Nanobody designs against a DUF1491 family protein from Maritalea

The surface this nanobody covers is made of several strands, the side of a helix and nearby loops, with nonpolar side chains lying between charged ones. All structures and effects on binding described here are computed, not measured.

Target sequence: MSRLRSELWVAALVRRLNSVGDFCVVSRKGDKDAGQIWIEIDHLDGRHTLLAPAPANPDATEKEFIARVEAGDGQTVQSRLAKEVEYDPDFWVVSIETRKADLGLKIVSLN

Starting nanobody: EVQLVESGGGVVQPGGSLRLSCVASRITFSSSTMAWYRQTPGNQRDWLATIDDDGETYYADSVKGRFTVSRDNAKNTVYLQMNSLRPEDTALYYCRDFGPRYWGQGTLVTVSS

A model of the two together, with the target as the first chain:
């Protein structure tokens, strides 16, 4: 019952990161209610990370993400996002540029 | 395609002010997030300020309180008002459009002590 609409969750993330001096923008708007949220991170050293929603976890108290690209180049991230448009045209992309290791995002493993 | 043209750079004394402009050629400017960056030789570009399509603004800590970003959608222009300039603000200043992710050529700001 406390699940935020995608638009509100994205807005809160953007506001939080920018308030502490990190670059964070919505680079693609998705469905305001239930659009999947993908996050791309430029680590400012040539490495990039792409996060996608993790598989549903009924016990989760926060949104969970899984890395689809880990420390790859920017072209790899852009190619994966372009492919996702073919499967799901209604997803969000939040773009972050930061040297920080911890952004307050719950990243899980598929193991 | 987006073309971005920055202008308004120049030489100013410390404590002075400049207003930079960035004119975008794309007709969908009003729906784009725009940002300002600066770069000194040998360094990566540093983010300074962002303005989204709803007019919300964000600033890097190094310029907060001194710089103000704004937009005029009728003119497809984003502005950076720079006050209380310091020698460390000397740099090439760029705007960026987050749709096609283009960069302009930049406009040079020199703050001479």
């Amino acid at each position: 019952m406390s699940r935020l609409r995608s638009e509100l969750w994205v807005a809160a993330l953007v506001r939080r990161l920018n308030s502490v001096g990190d670059f964070c923008v919505v680079s693609r708007k998705g469905d305001k209610d239930a659009g999947q949220i993908w996050i791309e991170i430029d680590h400012l050293d040539g490495r990039h990370t792409l996060l996608a929603p993790a598989p549903a976890n009924p016990d989760a108290t926060e949104k969970e993400f899984i890395a689809r690209v880990e420390a790859g180049d920017g072209q790899t991230v852009q190619s994966r996002l372009a492919k996702e448009v073919e499967y799901d045209p209604d997803f969000w992309v939040v773009s972050i540029e930061t040297r920080k290791a911890d952004l307050g995002l719950k990243i899980v493993s598929l193991n | 395609e987006v073309q971005l043209v920055e202008s308004g750079g120049g030489v100013v004394q410390p404590g002075g002010s400049l207003r930079l402009s960035c004119v975008a050629s794309r007709i969908t400017f009003s729906s784009s997030t725009m940002a300002w960056y600066r770069q000194t030789p040998g360094n990566q570009r540093d983010w300074l300020a962002t303005i989204d399509d709803d007019g919300e603004t964000y600033y890097a800590d190094s310029v907060k309180g001194r710089f103000t970003v704004s937009r005029d959608n009728a003119k497809n222009t984003v502005y950076l008002q720079m006050n209380s300039l310091r020698p460390e603000d000397t740099a090439l200043y760029y705007c960026r459009d987050f749709g096609p992710r283009y960069w302009g050529q930049g406009t040079l700001v020199t703050v001479s002590s």

Numbering is sequential along each chain, with no antibody scheme. Every swap is in the binder, and each design is built on and compared with the reference, the best design up to that point.

Design 1. The swaps are D to Q at position 53 and Y to H at 58, in CDR2, and R to Y at 101, in CDR3. D53 and R101 form salt bridges with target K29 and E40, while Y58 lies against target V14 and N18. With these applied, predicted binding is much reduced. The variant cannot be placed with confidence, so its contacts are unknown. Removing both charges while shrinking the ring on the helix may be too much at once.

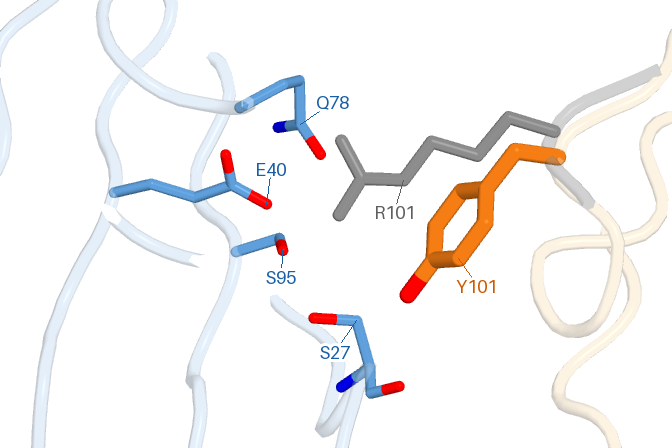
R to Y at 101, overlaid on the earlier pose near target S27, E40, Q78 and S95, with the old side chain gray, the new one orange and target residues blue. Each close-up shows one of several predicted models, with close polar atoms joined by dashes; a bond that most other predictions lack is treated as absent in the text.

Design 2. T becomes I at position 33, in CDR1, and Y becomes F at 58. T33 rests on target V25, and Y58 on target V14 and N18. This variant is predicted to bind more strongly than the reference, and it takes over that role. I33 reaches target S27 as well as V25, and F58 keeps V14, though binder D53 loses its bridge to target K29. Both swaps shed a hydroxyl beside a valine, which plausibly suits this nonpolar patch, but their shares cannot be separated.

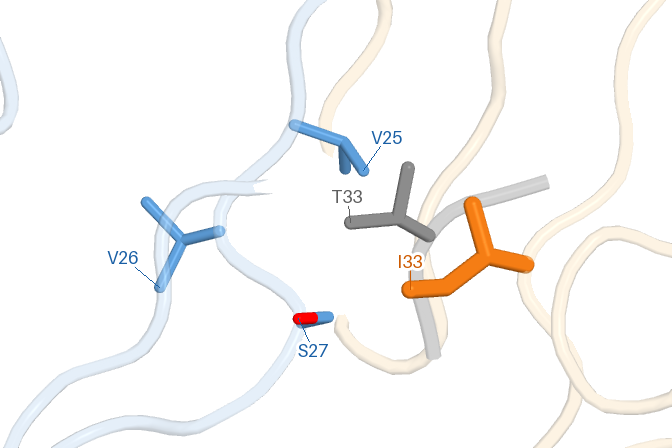
T to I at 33, with target V25, V26 and S27.

Design 3. The swaps are S to D at position 31, in CDR1, and F to W at 98 and P to N at 100, in CDR3. Only F98 has lasting contacts, with target F23 and S95. The predicted affinity exceeds that of the reference, so all three are carried forward. W98 keeps those contacts, adds target S27 and hydrogen-bonds to target E97, while binder R101 loses its bridge to target E40. D31 and N100 stay clear. The larger ring and its NH donor are the likeliest source of the gain, though this design does not isolate them.

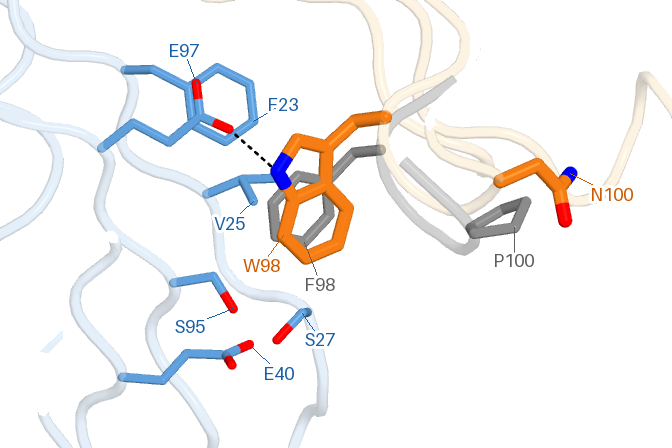
F to W at 98 and P to N at 100, with target F23, V25, S27, E40, S95 and E97.

Design 4. In CDR2, T becomes D at position 50 and Y becomes G at 59. The old residues only graze target F23 and N18, respectively. Relative to the reference, the pair is predicted to weaken the association greatly. No dependable pose emerges. A carboxylate beside the phenylalanine could be costly to bury, and glycine could loosen the binder's own strand.

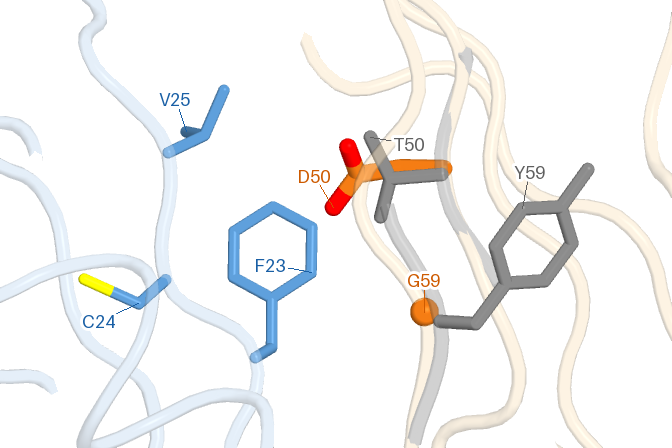
T to D at 50 and Y to G at 59, overlaid on the earlier pose with target F23, C24 and V25.

Design 5. The swaps are I to F at position 33, D to E at 54 and Y to L at 59. I33 sits on target V25, D54 in CDR2 pairs with target K29, and Y59 brushes target N18. With these in place, modelled binding falls sharply. The binder's position is left uncertain. A rigid ring may be too bulky over V25, or the longer acid may miss K29, but no single swap can be blamed.

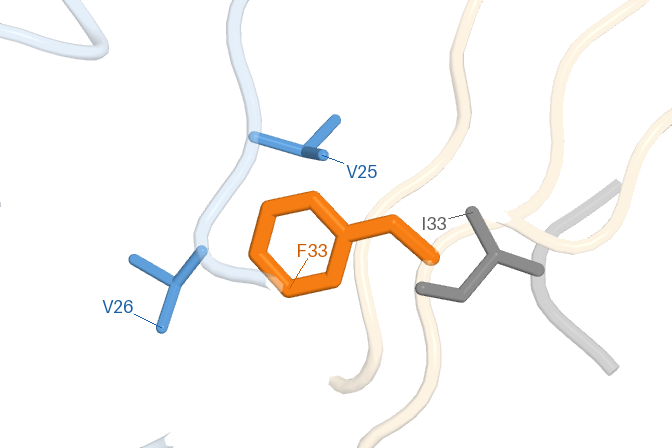
I to F at 33, with target V25 and V26.

Design 6. The only swap is R to K at position 96, in CDR3, where the arginine forms a salt bridge with target E97. The variant is expected to bind far more weakly than the reference. K96 holds no lasting contact, and binder Q44 lets go of target R99, although binder D53 regains target K29. Arginine's broad guanidinium group may engage the glutamate more readily than lysine's single amine, so keeping the charge does not guarantee keeping the bridge.

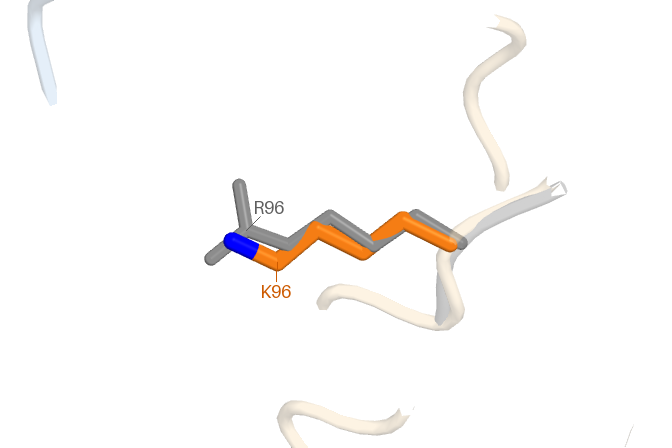
R to K at 96, with the old binder overlaid on the new pose and no target residue near enough to draw.

Design 7. W becomes Y at position 98, where the indole lies against target F23, S27 and S95 and hydrogen-bonds to target E97. The computed affinity trails that of the reference by a wide margin. Y98 touches target F23, V25 and S95, but its hydrogen bond goes to S95, and the contacts with S27 and E97 disappear. This lone swap suggests that the site favors the indole's shape and donor position, which a polar aromatic ring does not automatically reproduce.

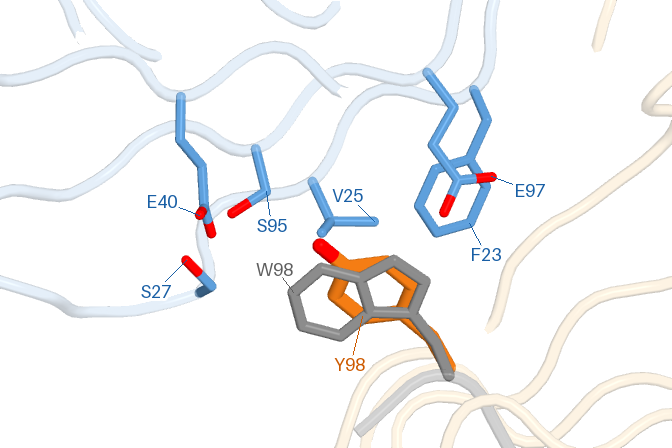
W to Y at 98, with target F23, V25, S27, E40, S95 and E97.

Design 8. The swaps are D to S at position 31, T to I at 57, in CDR2, and W to F at 98. Of the old residues, only W98 engages the target, at F23, S27, S95 and E97. Together they are expected to weaken the association relative to the reference. F98 retains only F23 and S95, and the other two positions remain out of contact. Losing the indole's reach and hydrogen bond is the probable cause, though the accompanying swaps may contribute.

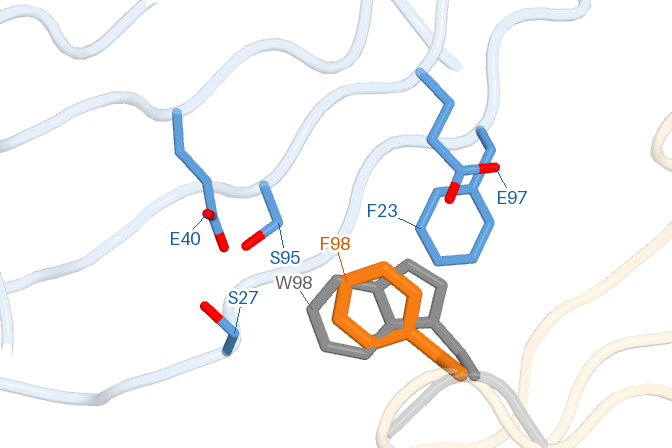
W to F at 98, with target F23, S27, E40, S95 and E97.

Design 9. A becomes L at position 35, in CDR1, and F becomes I at 58. A35 just reaches target F23, and F58 leans on target V14. With both applied, predicted binding is much reduced. L35 meets target F23 and V25, and I58 meets target V14 and R15, but the pose shifts. Binder framework residues Y37 and Q44 lose their hydrogen bonds to target E97 and R99. Extra bulk at 35 may lever the binder out of position, although the branched isoleucine could also be responsible.

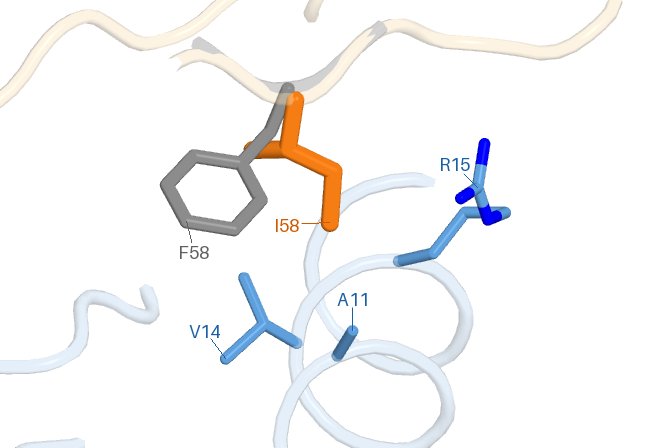
F to I at 58, with the old binder overlaid on the new pose and target A11, V14 and R15 drawn.

Design 10. The single swap is T to I at position 50, where threonine makes glancing contact with target F23. This variant is expected to bind far more weakly than the reference. Yet I50 settles against target F23 and V25, and binder W47 gains a hydrogen bond to the backbone of target G21. The contacts do not explain the loss. The site may simply prefer a small side chain.

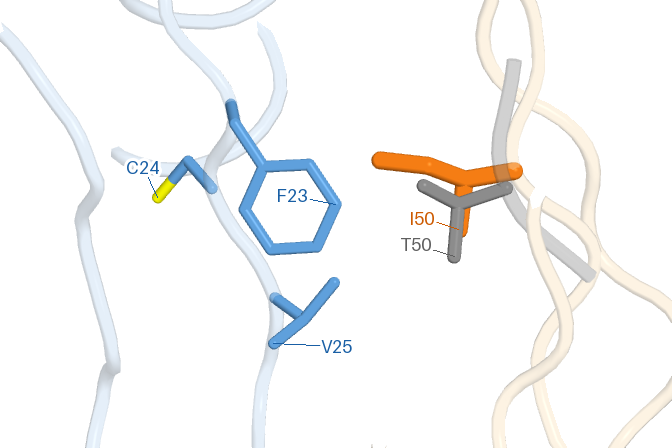
T to I at 50, with target F23, C24 and V25.

Design 11. I returns to T at position 33, and R becomes K at 96. I33 touches target V25, and R96 pairs with target E97. The predicted affinity roughly equals that of the reference, which stays unchanged. K96 again makes no bridge, but T33 keeps V25 and hydrogen-bonds to the backbone of target V26, while binder Q44 bonds to the backbone of target L44. Since lysine alone fares so poorly in design 6, threonine appears to compensate, perhaps through these backbone bonds.

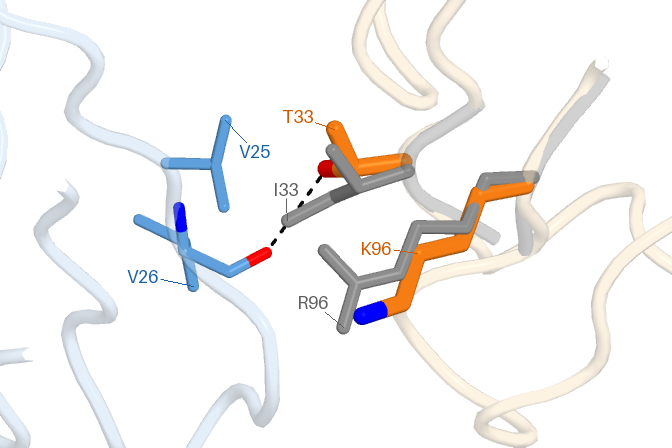
I to T at 33 and R to K at 96, with the old binder overlaid on the new pose and target V25 and V26 drawn.

Design 12. G becomes T at position 99, a CDR3 site with no persistent target contact. The swap is predicted to strengthen the association, and this design becomes the reference. T99 does not engage the target either, but its neighbor W98 now reaches target V25. Replacing a flexible glycine may steady the loop that presents the tryptophan.

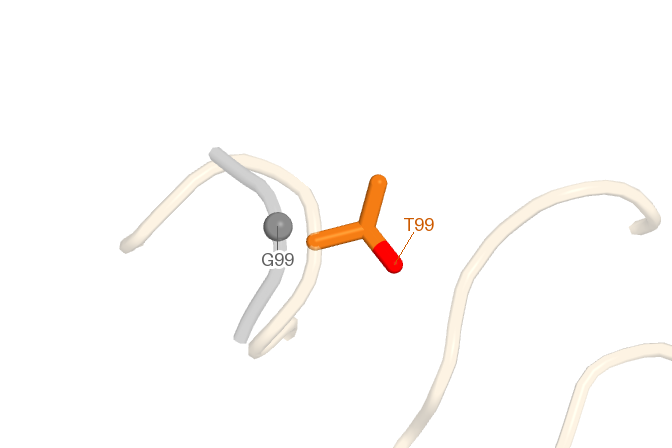
G to T at 99, with no target residue near enough to draw.

Design 13. The swaps are S to R at position 30, in CDR1, and R to K at 101. Neither old residue has a stable contact in the reference. With these applied, computed binding is about the same, and the swaps are not carried forward. The new side chains also stay off the target, which probably explains why they matter so little.

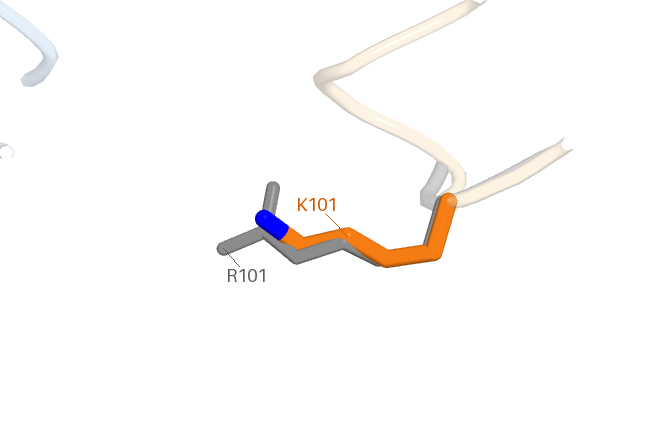
R to K at 101, with no target residue in drawing range.

Design 14. F becomes I at position 29, in CDR1, and F becomes L at 58. F29 has no lasting target contact, while F58 rests on target V14. The variant is predicted to bind more strongly than the reference, and it replaces it. L58 spans target V14 and V25. I29 stays clear, while binder I33 picks up target S27 and binder W98 releases V25. Leucine may fit between the valines better than a flat ring, though an indirect effect of I29 is also possible.

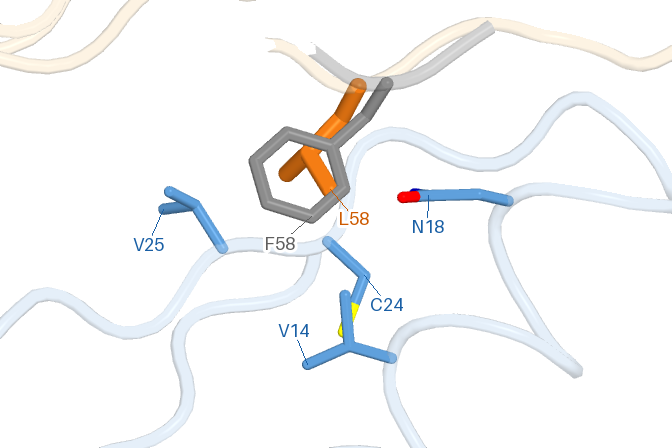
F to L at 58, with target V14, N18, C24 and V25.

Design 15. The swaps are D to E at position 54 and R to Y at 96, whose old residues form salt bridges with target K29 and E97, respectively. The computed affinity falls far short of the reference's. No reliable pose is found. Tyrosine brings bulk and no positive charge to E97, a plausible cause, but E54 is also present in design 5 and remains suspect.

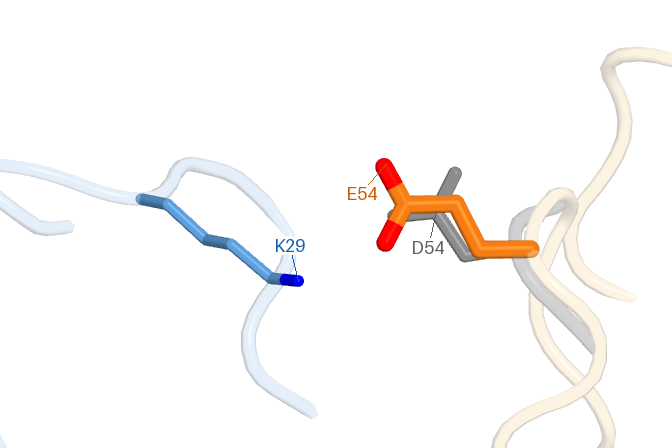
D to E at 54, overlaid on the earlier pose with target K29.

Design 16. A becomes F at position 35, E becomes Q at 56, in CDR2, and R becomes L at 96. A35 and E56 skim target F23 and K29, respectively, and R96 pairs with target E97. These swaps are predicted to weaken the association severely relative to the reference. The binder's placement is again unresolved. A ring at 35 may crowd F23, and leucine offers the glutamate no partner, so there are several possible causes.

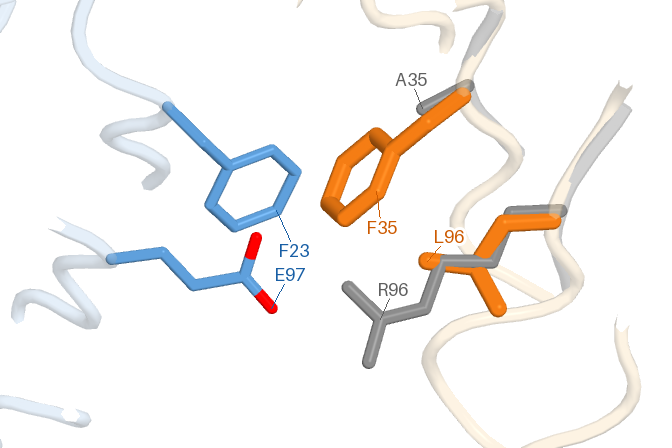
A to F at 35 and R to L at 96, overlaid on the earlier pose with target F23 and E97.

Design 17. The swaps are E to F at position 56, L to W at 58 and R to K at 96. E56 lightly touches target K29, L58 spans target V14 and V25, and R96 bridges to target E97. With all three applied, modelled binding is much reduced. F56 finds no regular partner, and W58 keeps only V14. K96 does form the salt bridge here, so the loss may instead come from the bulky rings in CDR2 or from removing an acid near K29.

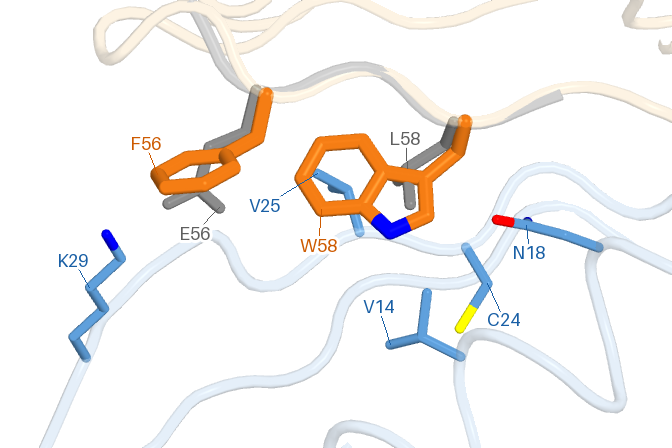
L to W at 58 and E to F at 56, with target V14, N18, C24, V25 and K29.

Design 18. L becomes F at position 58, W becomes F at 98 and N becomes R at 100. L58 touches target V14 and V25, W98 engages target F23, S27, S95 and E97, and N100 has no settled contact. The variant is expected to bind more weakly than the reference. F58 loses V25, and F98 gains V25 but gives up S27 and the bond to E97. R100 stays clear. Both phenylalanines undo swaps from earlier gains, and either could account for the decline.

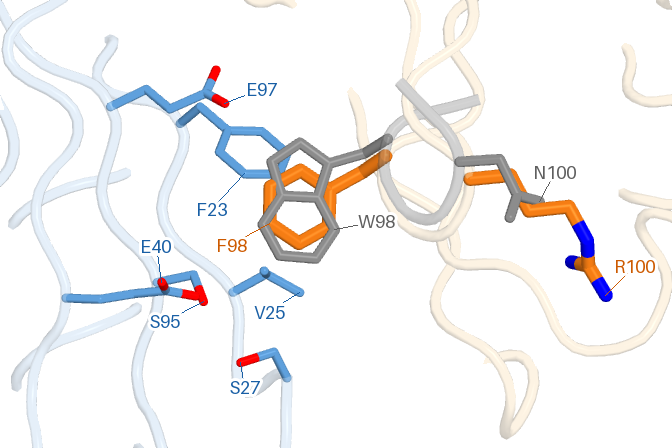
W to F at 98 and N to R at 100, with target F23, V25, S27, E40, S95 and E97.

The best overall is design 14, which has a confidently modelled interface and is predicted to bind far better than the starting nanobody. Its changes from the start are I29, D31, I33, L58, W98, T99 and N100.

Final sequence: EVQLVESGGGVVQPGGSLRLSCVASRITISDSIMAWYRQTPGNQRDWLATIDDDGETLYADSVKGRFTVSRDNAKNTVYLQMNSLRPEDTALYYCRDWTNRYWGQGTLVTVSS

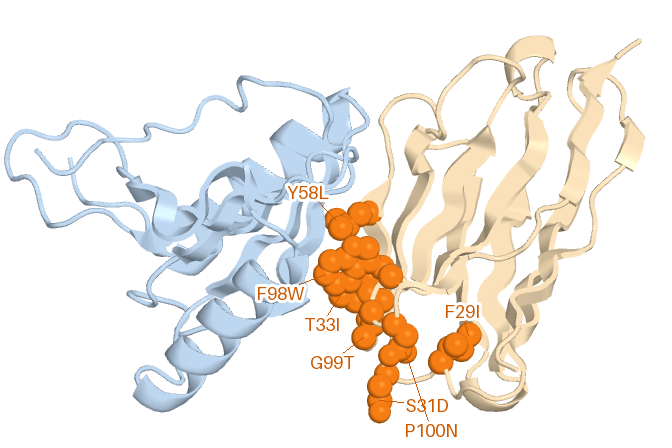
The final complex, with the target pale blue, the binder pale orange and the side chains that differ from the start as orange spheres.

On this target, the predictions favor close-fitting cover of V14, F23 and V25, flanked by polar contacts. The best-supported choice is tryptophan at binder position 98, which lies on target F23 and donates a hydrogen bond to target E97. Medium aliphatic side chains suit the valines, with L58 across target V14 and V25 and I33 over target V25 and S27, although both arrive alongside other swaps. Threonine is favored over glycine at 99, apparently for its effect on the loop.

Around that center, the models favor arginine at binder position 96 for target E97 and aspartate at 54 for target K29. The framework also contributes: binder Y37 and Q44 hydrogen-bond to target E97 and R99, and binder W47 covers target N18 and G21 through F23. Binder K64 sits close to the like-charged target R15, a possible weakness that remains untested.

The predictions argue against enlarging binder A35 or T50, against tyrosine or phenylalanine at 98, and against removing the charge at 96, where even lysine holds level only together with T33. Phenylalanine at 33, glutamate at 54 and tryptophan at 58 appear only in poorly performing combinations and deserve caution. Extra nonpolar contact is not enough in itself, and the favored side chains are those that fit while leaving the surrounding polar bonds in place.